The target was a bacterial protein containing a LytTR-type domain, a fold known for binding DNA.

Target sequence: MKVGINIDRSVEEVEVLITAQEQSRTVNALYEHIVEFDKKSLETLTAYRDDIAKIVNVTDVFRIYMGNQKVYIQTHQGEYAIRYRLYELEAALDKKQFLRISNSEIINVKKIRDIDLSLIGRICIRFEDNTQTYVSRRYIPKIKKSLGI

The site spanned strands, loops and a helix, and was rich in arginines interspersed with tyrosines and polar side chains. The starting design, a 73-residue minibinder, met it with two helices.

Starting sequence: QFLEYDVNDPQDLFNAAAQLAARFRQEYAEERISEVDALEDAVDEIEDEAEAGGEGARRAFREFRALYERLVQ

Computed backbone of the complex, before any changes:
Amino acid sequence: MKVGINIDRSVEEVEVLITAQEQSRTVNALYEHIVEFDKKSLETLTAYRDDIAKIVNVTDVFRIYMGNQKVYIQTHQGEYAIRYRLYELEAALDKKQFLRISNSEIINVKKIRDIDLSLIGRICIRFEDNTQTYVSRRYIPKIKKSLGI
Amino acid sequence: QFLEYDVNDPQDLFNAAAQLAARFRQEYAEERISEVDALEDAVDEIEDEAEAGGEGARRAFREFRALYERLVQ
């Protein structure tokens, strides 16, 4: 692989061009790595319960949802409040791990135990702690594509 | 009544509706899933209007509010 730097003062931003004979798995992996470098993924959240703040690793979060005037996360240690809006988290979290399933909820796909499709036109997500949630109708096509169902 | 928001920002209308629908979803999803769907569809309309420039967002919010009040009475 050849790598070079070209400085062109007329450009408005850094440009990356991958030149290859074909769009191989290696080329796709490089493209995705460059896109991910250009993004910042949130790794921890400050979470609140009983006037105590705790740093929570996002990998420990099952779901994030709107509740009564607050946004909450669900973990093995229970529910915590956080001071983020859902749209901020959707933009900041790793999209390979976190999927928005409704106007009010984001889930961690690595915490899914199983998916119940037995109700016609519904997707029920069941988590490792035996809690569950439903994908909103608007989000069903996106979720089917993302999860390969 | 309980939605006394003096807000002209379509995004704030969407956020207010989404919070109410989320509370309804949390309590009733297993028992009243079709009604949860209806509220979420109404929230989606507010979001669509907000993205399209916001002109219809207040109308969409009033329709959501009427539905919500009917469901929680």

All structures and binding outcomes here were computed predictions, and none was measured experimentally. Each variant was made from, and compared with, the best design so far, called the incumbent.

## Variant 1: positions 19 and 34

The binder's edits were glutamine 19 to tyrosine and serine 34 to threonine. Gln19, in helix 1, had rested against target Gln69, while Ser34, in helix 2, had grazed target Arg122. In this variant, the predicted hold was about unchanged. Tyr19 lay against target Gly67 and Asn68, and Thr34 made no lasting contact. New hydrogen bonds from the binder's N-terminus may have offset those lost by its Arg25.

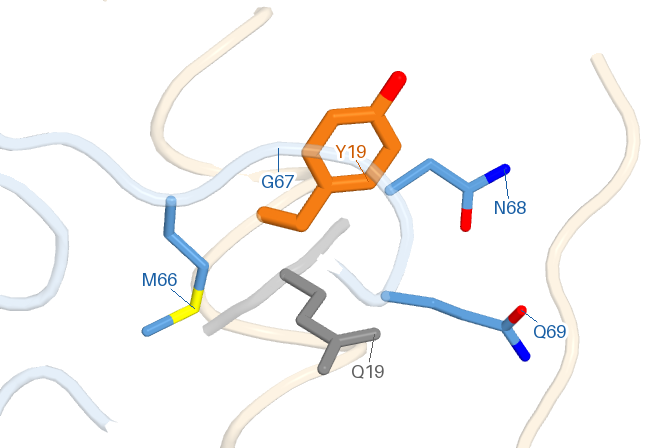
Glutamine 19 to tyrosine, with the old side chain gray, the new one orange, and target Met66 through Gln69 blue. These views use one predicted model apiece and draw its polar contacts as dashes; a bond that most other predictions lack is treated as absent in the text.

## Variant 2: position 25

The edit was arginine 25 to valine, in helix 1. Arg25 had formed a salt bridge with target Glu105 and hydrogen bonds with target Thr133, Ser136 and the Tyr134 backbone. The binder with valine was predicted to fall far short of the incumbent. It could not be placed reliably, probably because a short hydrocarbon cannot reproduce those polar contacts.

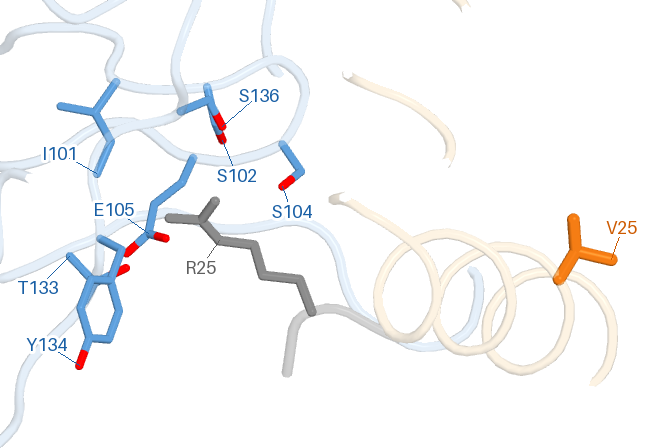
Arginine 25 to valine, overlaid on the incumbent's pose near target Glu105, Thr133, Tyr134 and Ser136.

## Variant 3: positions 25 and 48

Arginine 25 to tyrosine altered the same network, and aspartate 48 to glutamine replaced a helix 2 residue salt-bridged to target Arg138. Together they left the predicted hold far looser. No dependable binding arrangement emerged. Both edits removed charges that complemented the target, so either could have been responsible.

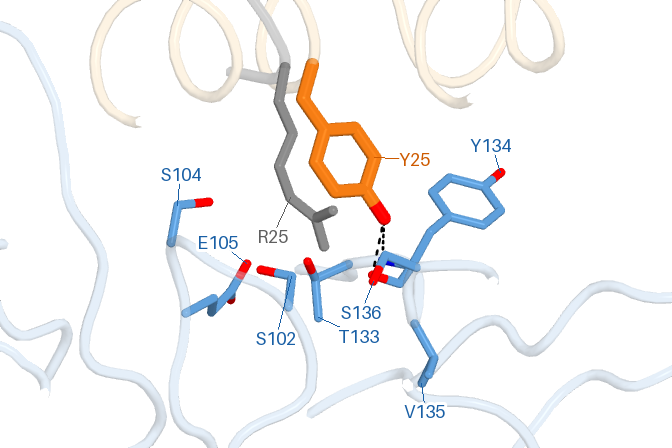
Arginine 25 to tyrosine, with target Glu105, Thr133, Tyr134 and Ser136.

## Variant 4: position 34

Serine 34 to tyrosine enlarged a side chain that had only brushed target Arg122. For this binder, the edit greatly hindered predicted binding, and its placement became uncertain. Since threonine had been tolerated, the ring may have been too bulky.

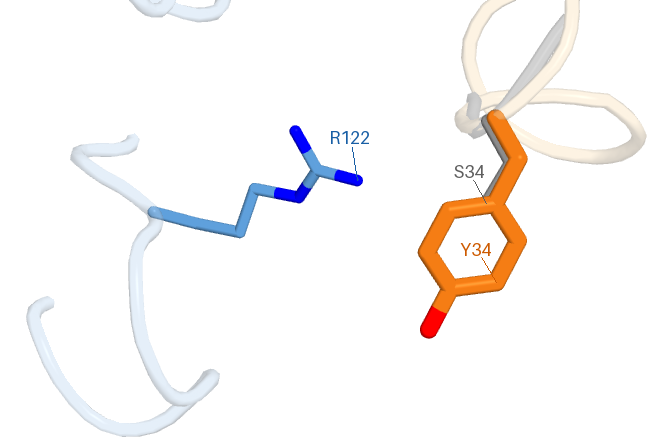
Serine 34 to tyrosine, overlaid on the incumbent's pose beside target Arg122.

## Variant 5: position 25

Arginine 25 to leucine put a hydrophobic side chain in place of the partner of target Glu105. In this variant, the modelled hold was far weaker, with no convincing docked position. Leucine, like valine, lacks charge and side-chain hydrogen-bond donors, which suggested that the position needed arginine's polar tip.

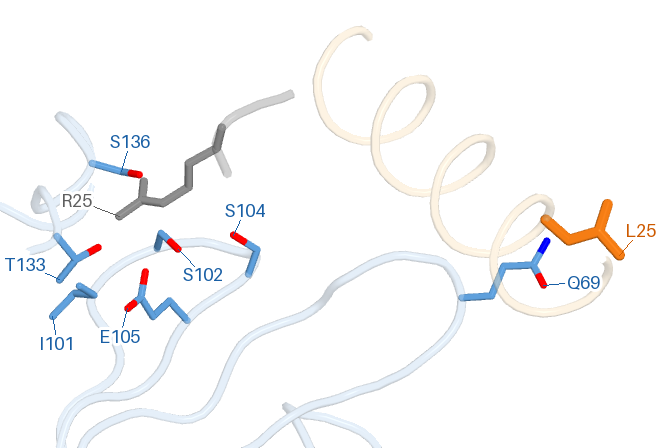
Arginine 25 to leucine, overlaid on the incumbent's pose near target Glu105, Thr133 and Ser136.

## Variant 6: positions 26 and 33

Glutamine 26 to tryptophan came with isoleucine 33 to glutamine. Gln26, in helix 1, had hydrogen-bonded to target Arg63 and touched Tyr65. Ile33, in helix 2, had leaned on target Arg122 and Tyr134. This binder was predicted to underperform the incumbent badly, and its orientation was unresolved. Crowding at 26 or lost hydrophobic contact at 33 could have been the cause.

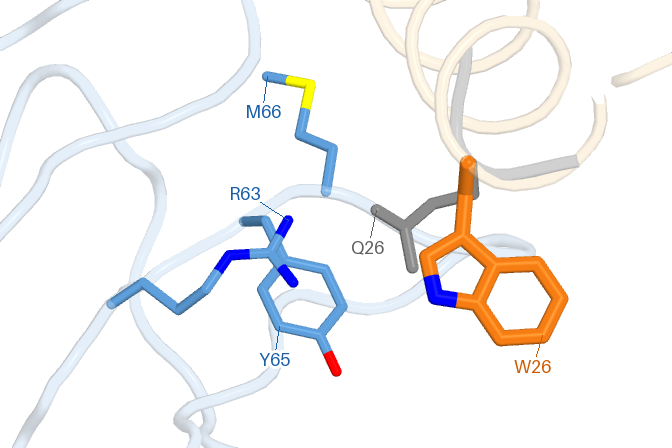
Glutamine 26 to tryptophan, overlaid on the incumbent's pose near target Arg63, Tyr65 and Met66.

## Variant 7: position 14

Phenylalanine 14 to isoleucine changed a helix 1 residue with no persistent target contact. It left the predicted hold far looser, with no trustworthy placement. The contacts did not explain this, although the ring may have supported the binder's own fold.

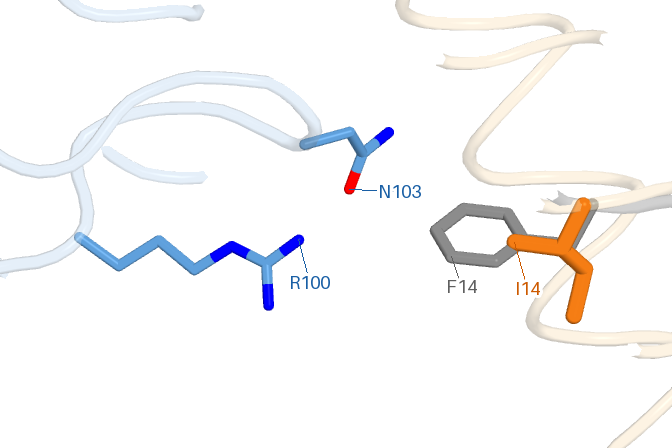
Phenylalanine 14 to isoleucine, overlaid on the incumbent's pose near target Arg100 and Asn103.

## Variant 8: positions 14 and 33

The edits were phenylalanine 14 to tyrosine and isoleucine 33 to proline. Only Ile33 had consistently touched the target, at Arg122 and Tyr134. The pair severely hindered predicted binding, leaving the complex ill-defined. Proline may have distorted helix 2, but its effect could not be separated from tyrosine's.

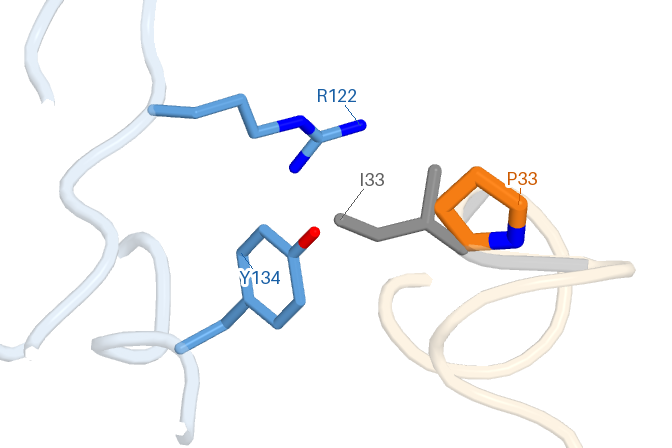
Isoleucine 33 to proline, overlaid on the incumbent's pose near target Arg122 and Tyr134.

## Variant 9: positions 15 and 33

Asparagine 15 to histidine changed a helix 1 residue lacking a regular target partner, while isoleucine 33 to tyrosine changed the one against target Arg122 and Tyr134. In this variant, the computed hold was far weaker. The binder found no clear seat, perhaps because tyrosine was too large, though histidine may have contributed.

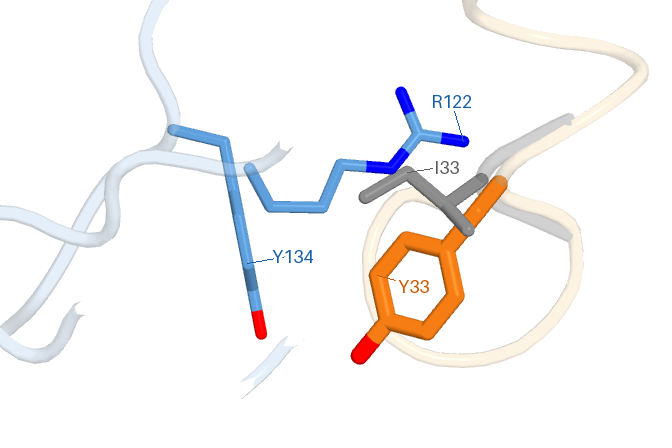
Isoleucine 33 to tyrosine, overlaid on the incumbent's pose near target Arg122 and Tyr134.

## Variant 10: positions 33 and 44

Isoleucine 33 to valine trimmed that same side chain, alongside aspartate 44 to leucine. Asp44, in helix 2, had hydrogen-bonded to target Asn103 and paired with Arg138. The binder with both edits was predicted to trail the incumbent by far, and its position was uncertain. Leucine could make neither polar contact, a plausible but untested cause.

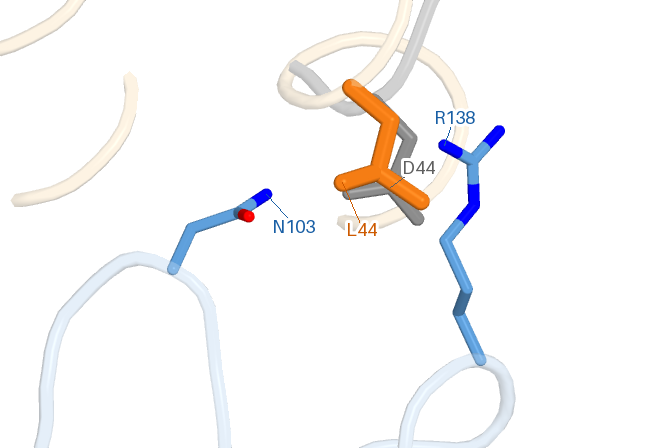
Aspartate 44 to leucine, with target Asn103 and Arg138.

## Variant 11: positions 23 and 44

Arginine 23 to asparagine accompanied aspartate 44 to serine. Arg23, in helix 1, had skimmed target Asn68, and Asp44 had engaged target Asn103 and Arg138. The edits left the predicted hold about as it was, so the starting design remained the incumbent. Asn23 hydrogen-bonded to the target's Asn68 backbone, and Ser44 to its Asn103 and Arg138. These bonds may have compensated for salt bridges lost at binder positions 44 and 47.

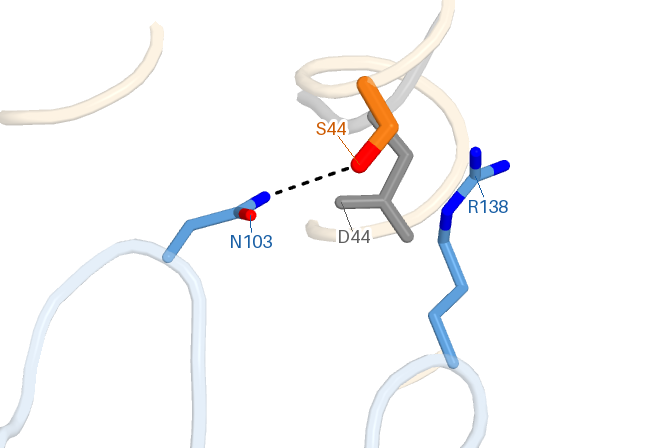
Aspartate 44 to serine, with target Asn103 and Arg138.

## Variant 12: positions 15 and 22

Helix 1 received asparagine 15 to aspartate and alanine 22 to glycine. Asn15 had lacked a stable contact, while Ala22 had rested on target Met66. The pair greatly helped predicted binding, and this variant became the incumbent.

The binder shifted. Asp15 touched target Met66 and, along with binder Asp12, formed a salt bridge to target Arg85. Binder Gln11 met target Arg85 and Tyr87, and Gly22 grazed target Ser104, while binder Arg25 and Gln26 lost hydrogen bonds. The added charge pairing probably mattered, and glycine may have permitted the shift, but neither edit was tested alone.

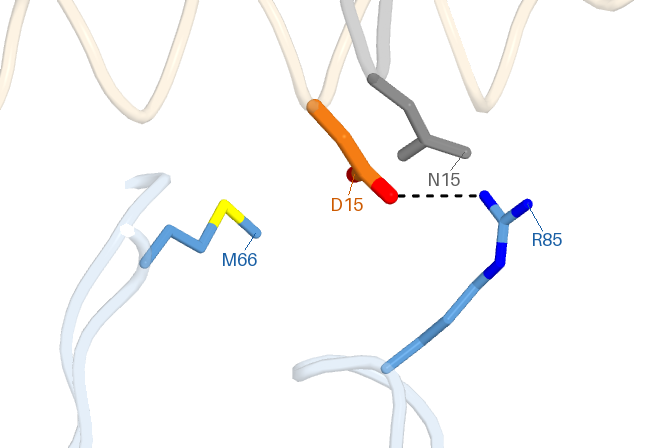
Asparagine 15 to aspartate, with target Met66 and Arg85.

## Variant 13: position 40

Glutamate 40 to arginine reversed the charge of a helix 2 residue lying against target Ser136. In this variant, the predicted hold was far weaker, and no reliable complex emerged. A longer, positive side chain probably suited the neighbourhood of target Arg137 and Arg138 poorly.

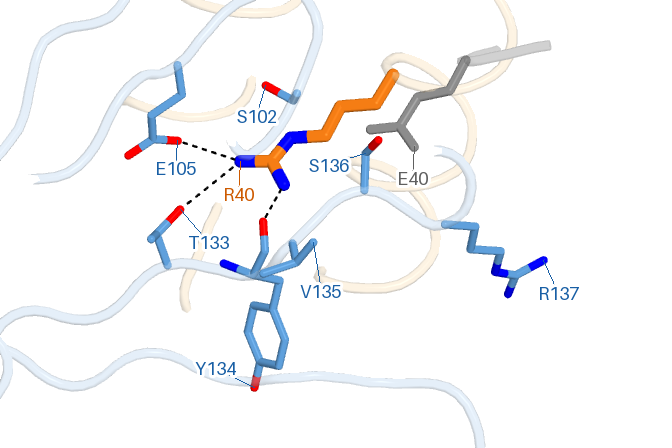
Glutamate 40 to arginine, with target Glu105, Ser136 and Arg137.

## Variant 14: positions 12 and 33

The edits were aspartate 12 to valine, in helix 1, and isoleucine 33 to valine. Asp12 had paired with target Arg85, and Ile33 now touched target Leu119 and Arg122. This binder was predicted to underperform the incumbent. Val12 had no lasting partner, Val33 kept only Arg122, and binder Gln11 lost Arg85. Either the missing salt bridge or the reduced packing could have been responsible.

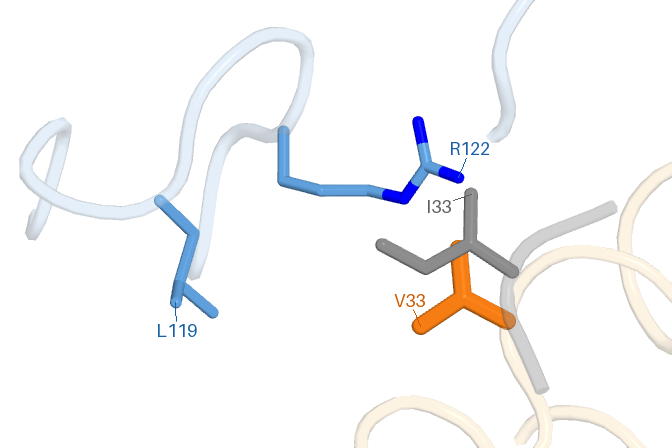
Isoleucine 33 to valine, with target Leu119 and Arg122.

## Variant 15: positions 19 and 33

Glutamine 19 to asparagine came with isoleucine 33 to leucine. Gln19 had touched target Met66 and Gly67 and hydrogen-bonded to the Asn68 backbone, while Ile33 had met target Leu119 and Arg122. The edits left the predicted hold tighter, and both were carried forward.

Asn19 hydrogen-bonded along the target backbone from Gly67 to Lys70, and Leu33 lay against target Arg122 and Tyr134. The binder's N-terminus gained contacts with target Gln69 and Arg85, although some packing was lost elsewhere. The shorter amide seemed to fit the target's turn better, but leucine may have shared the credit.

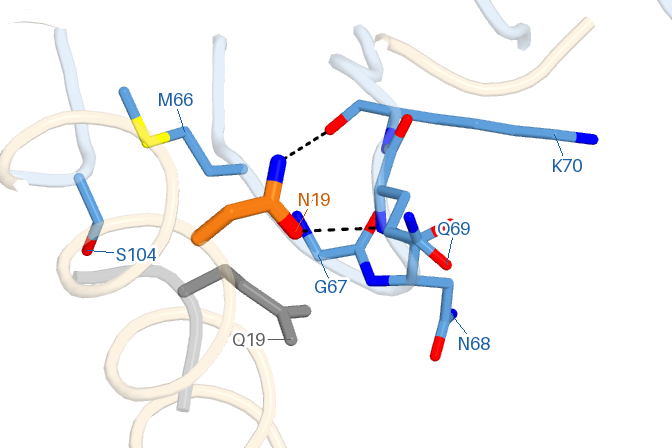
Glutamine 19 to asparagine, with target Met66 through Lys70.

## Variant 16: position 40

Glutamate 40 to aspartate shortened a side chain that by then hydrogen-bonded to target Asn103 and touched Ser136. For this binder, the edit helped predicted binding and was kept. Asp40 only brushed those residues, so its contacts did not explain the gain. Given the arginine result, a compact acid may have fitted more comfortably near this basic surface.

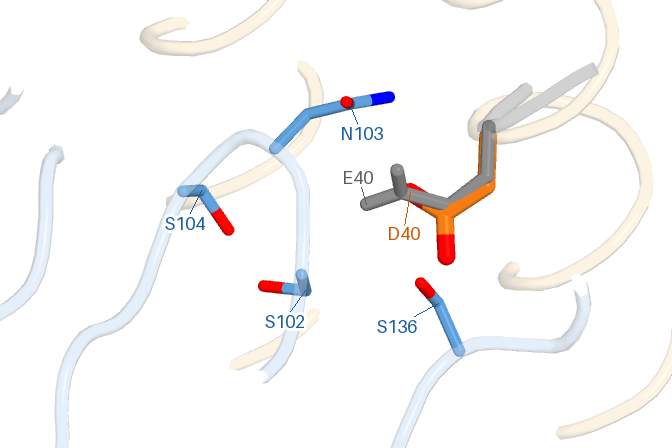
Glutamate 40 to aspartate, with target Asn103 and Ser136.

## The resulting design

The best design was variant 16, predicted to bind far better than the start and with a confidently modelled interface. Its retained edits gave it Asp15, Asn19, Gly22, Leu33 and Asp40.

Final sequence: QFLEYDVNDPQDLFDAAANLAGRFRQEYAEERLSEVDALDDAVDEIEDEAEAGGEGARRAFREFRALYERLVQ

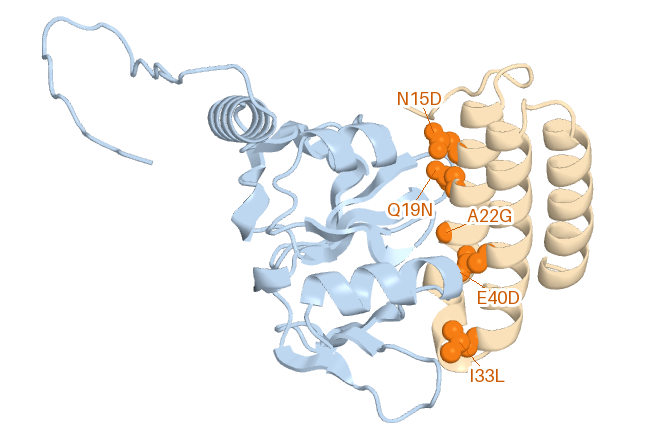
The final complex, with the target pale blue, the binder pale orange, and side chains that differ from the start as orange spheres.

The predictions favored acidic binder residues facing the target's arginines: Asp12 and Asp15 at Arg85, Asp37 at Arg122 and Arg137, Asp41 at Arg137, and Asp44, Glu47 and Asp48 at Arg138. Between these patches they favored hydrogen bonding, with binder Asn19 and Arg25 reaching the target backbone and Gln26 reaching target Arg63 and Glu105. The preferred binder also had leucine at 33 for packing, small residues at 22 and 34, and a short acid at 40.

The predictions argued against hydrophobic replacements for binder Arg25, isoleucine at 14, a bulky ring at 34 and arginine at 40. Less firmly, because the edits came in pairs, they discouraged hydrophobic residues at 12 or 44, tryptophan at 26, and smaller, polar, aromatic or helix-breaking residues at 33.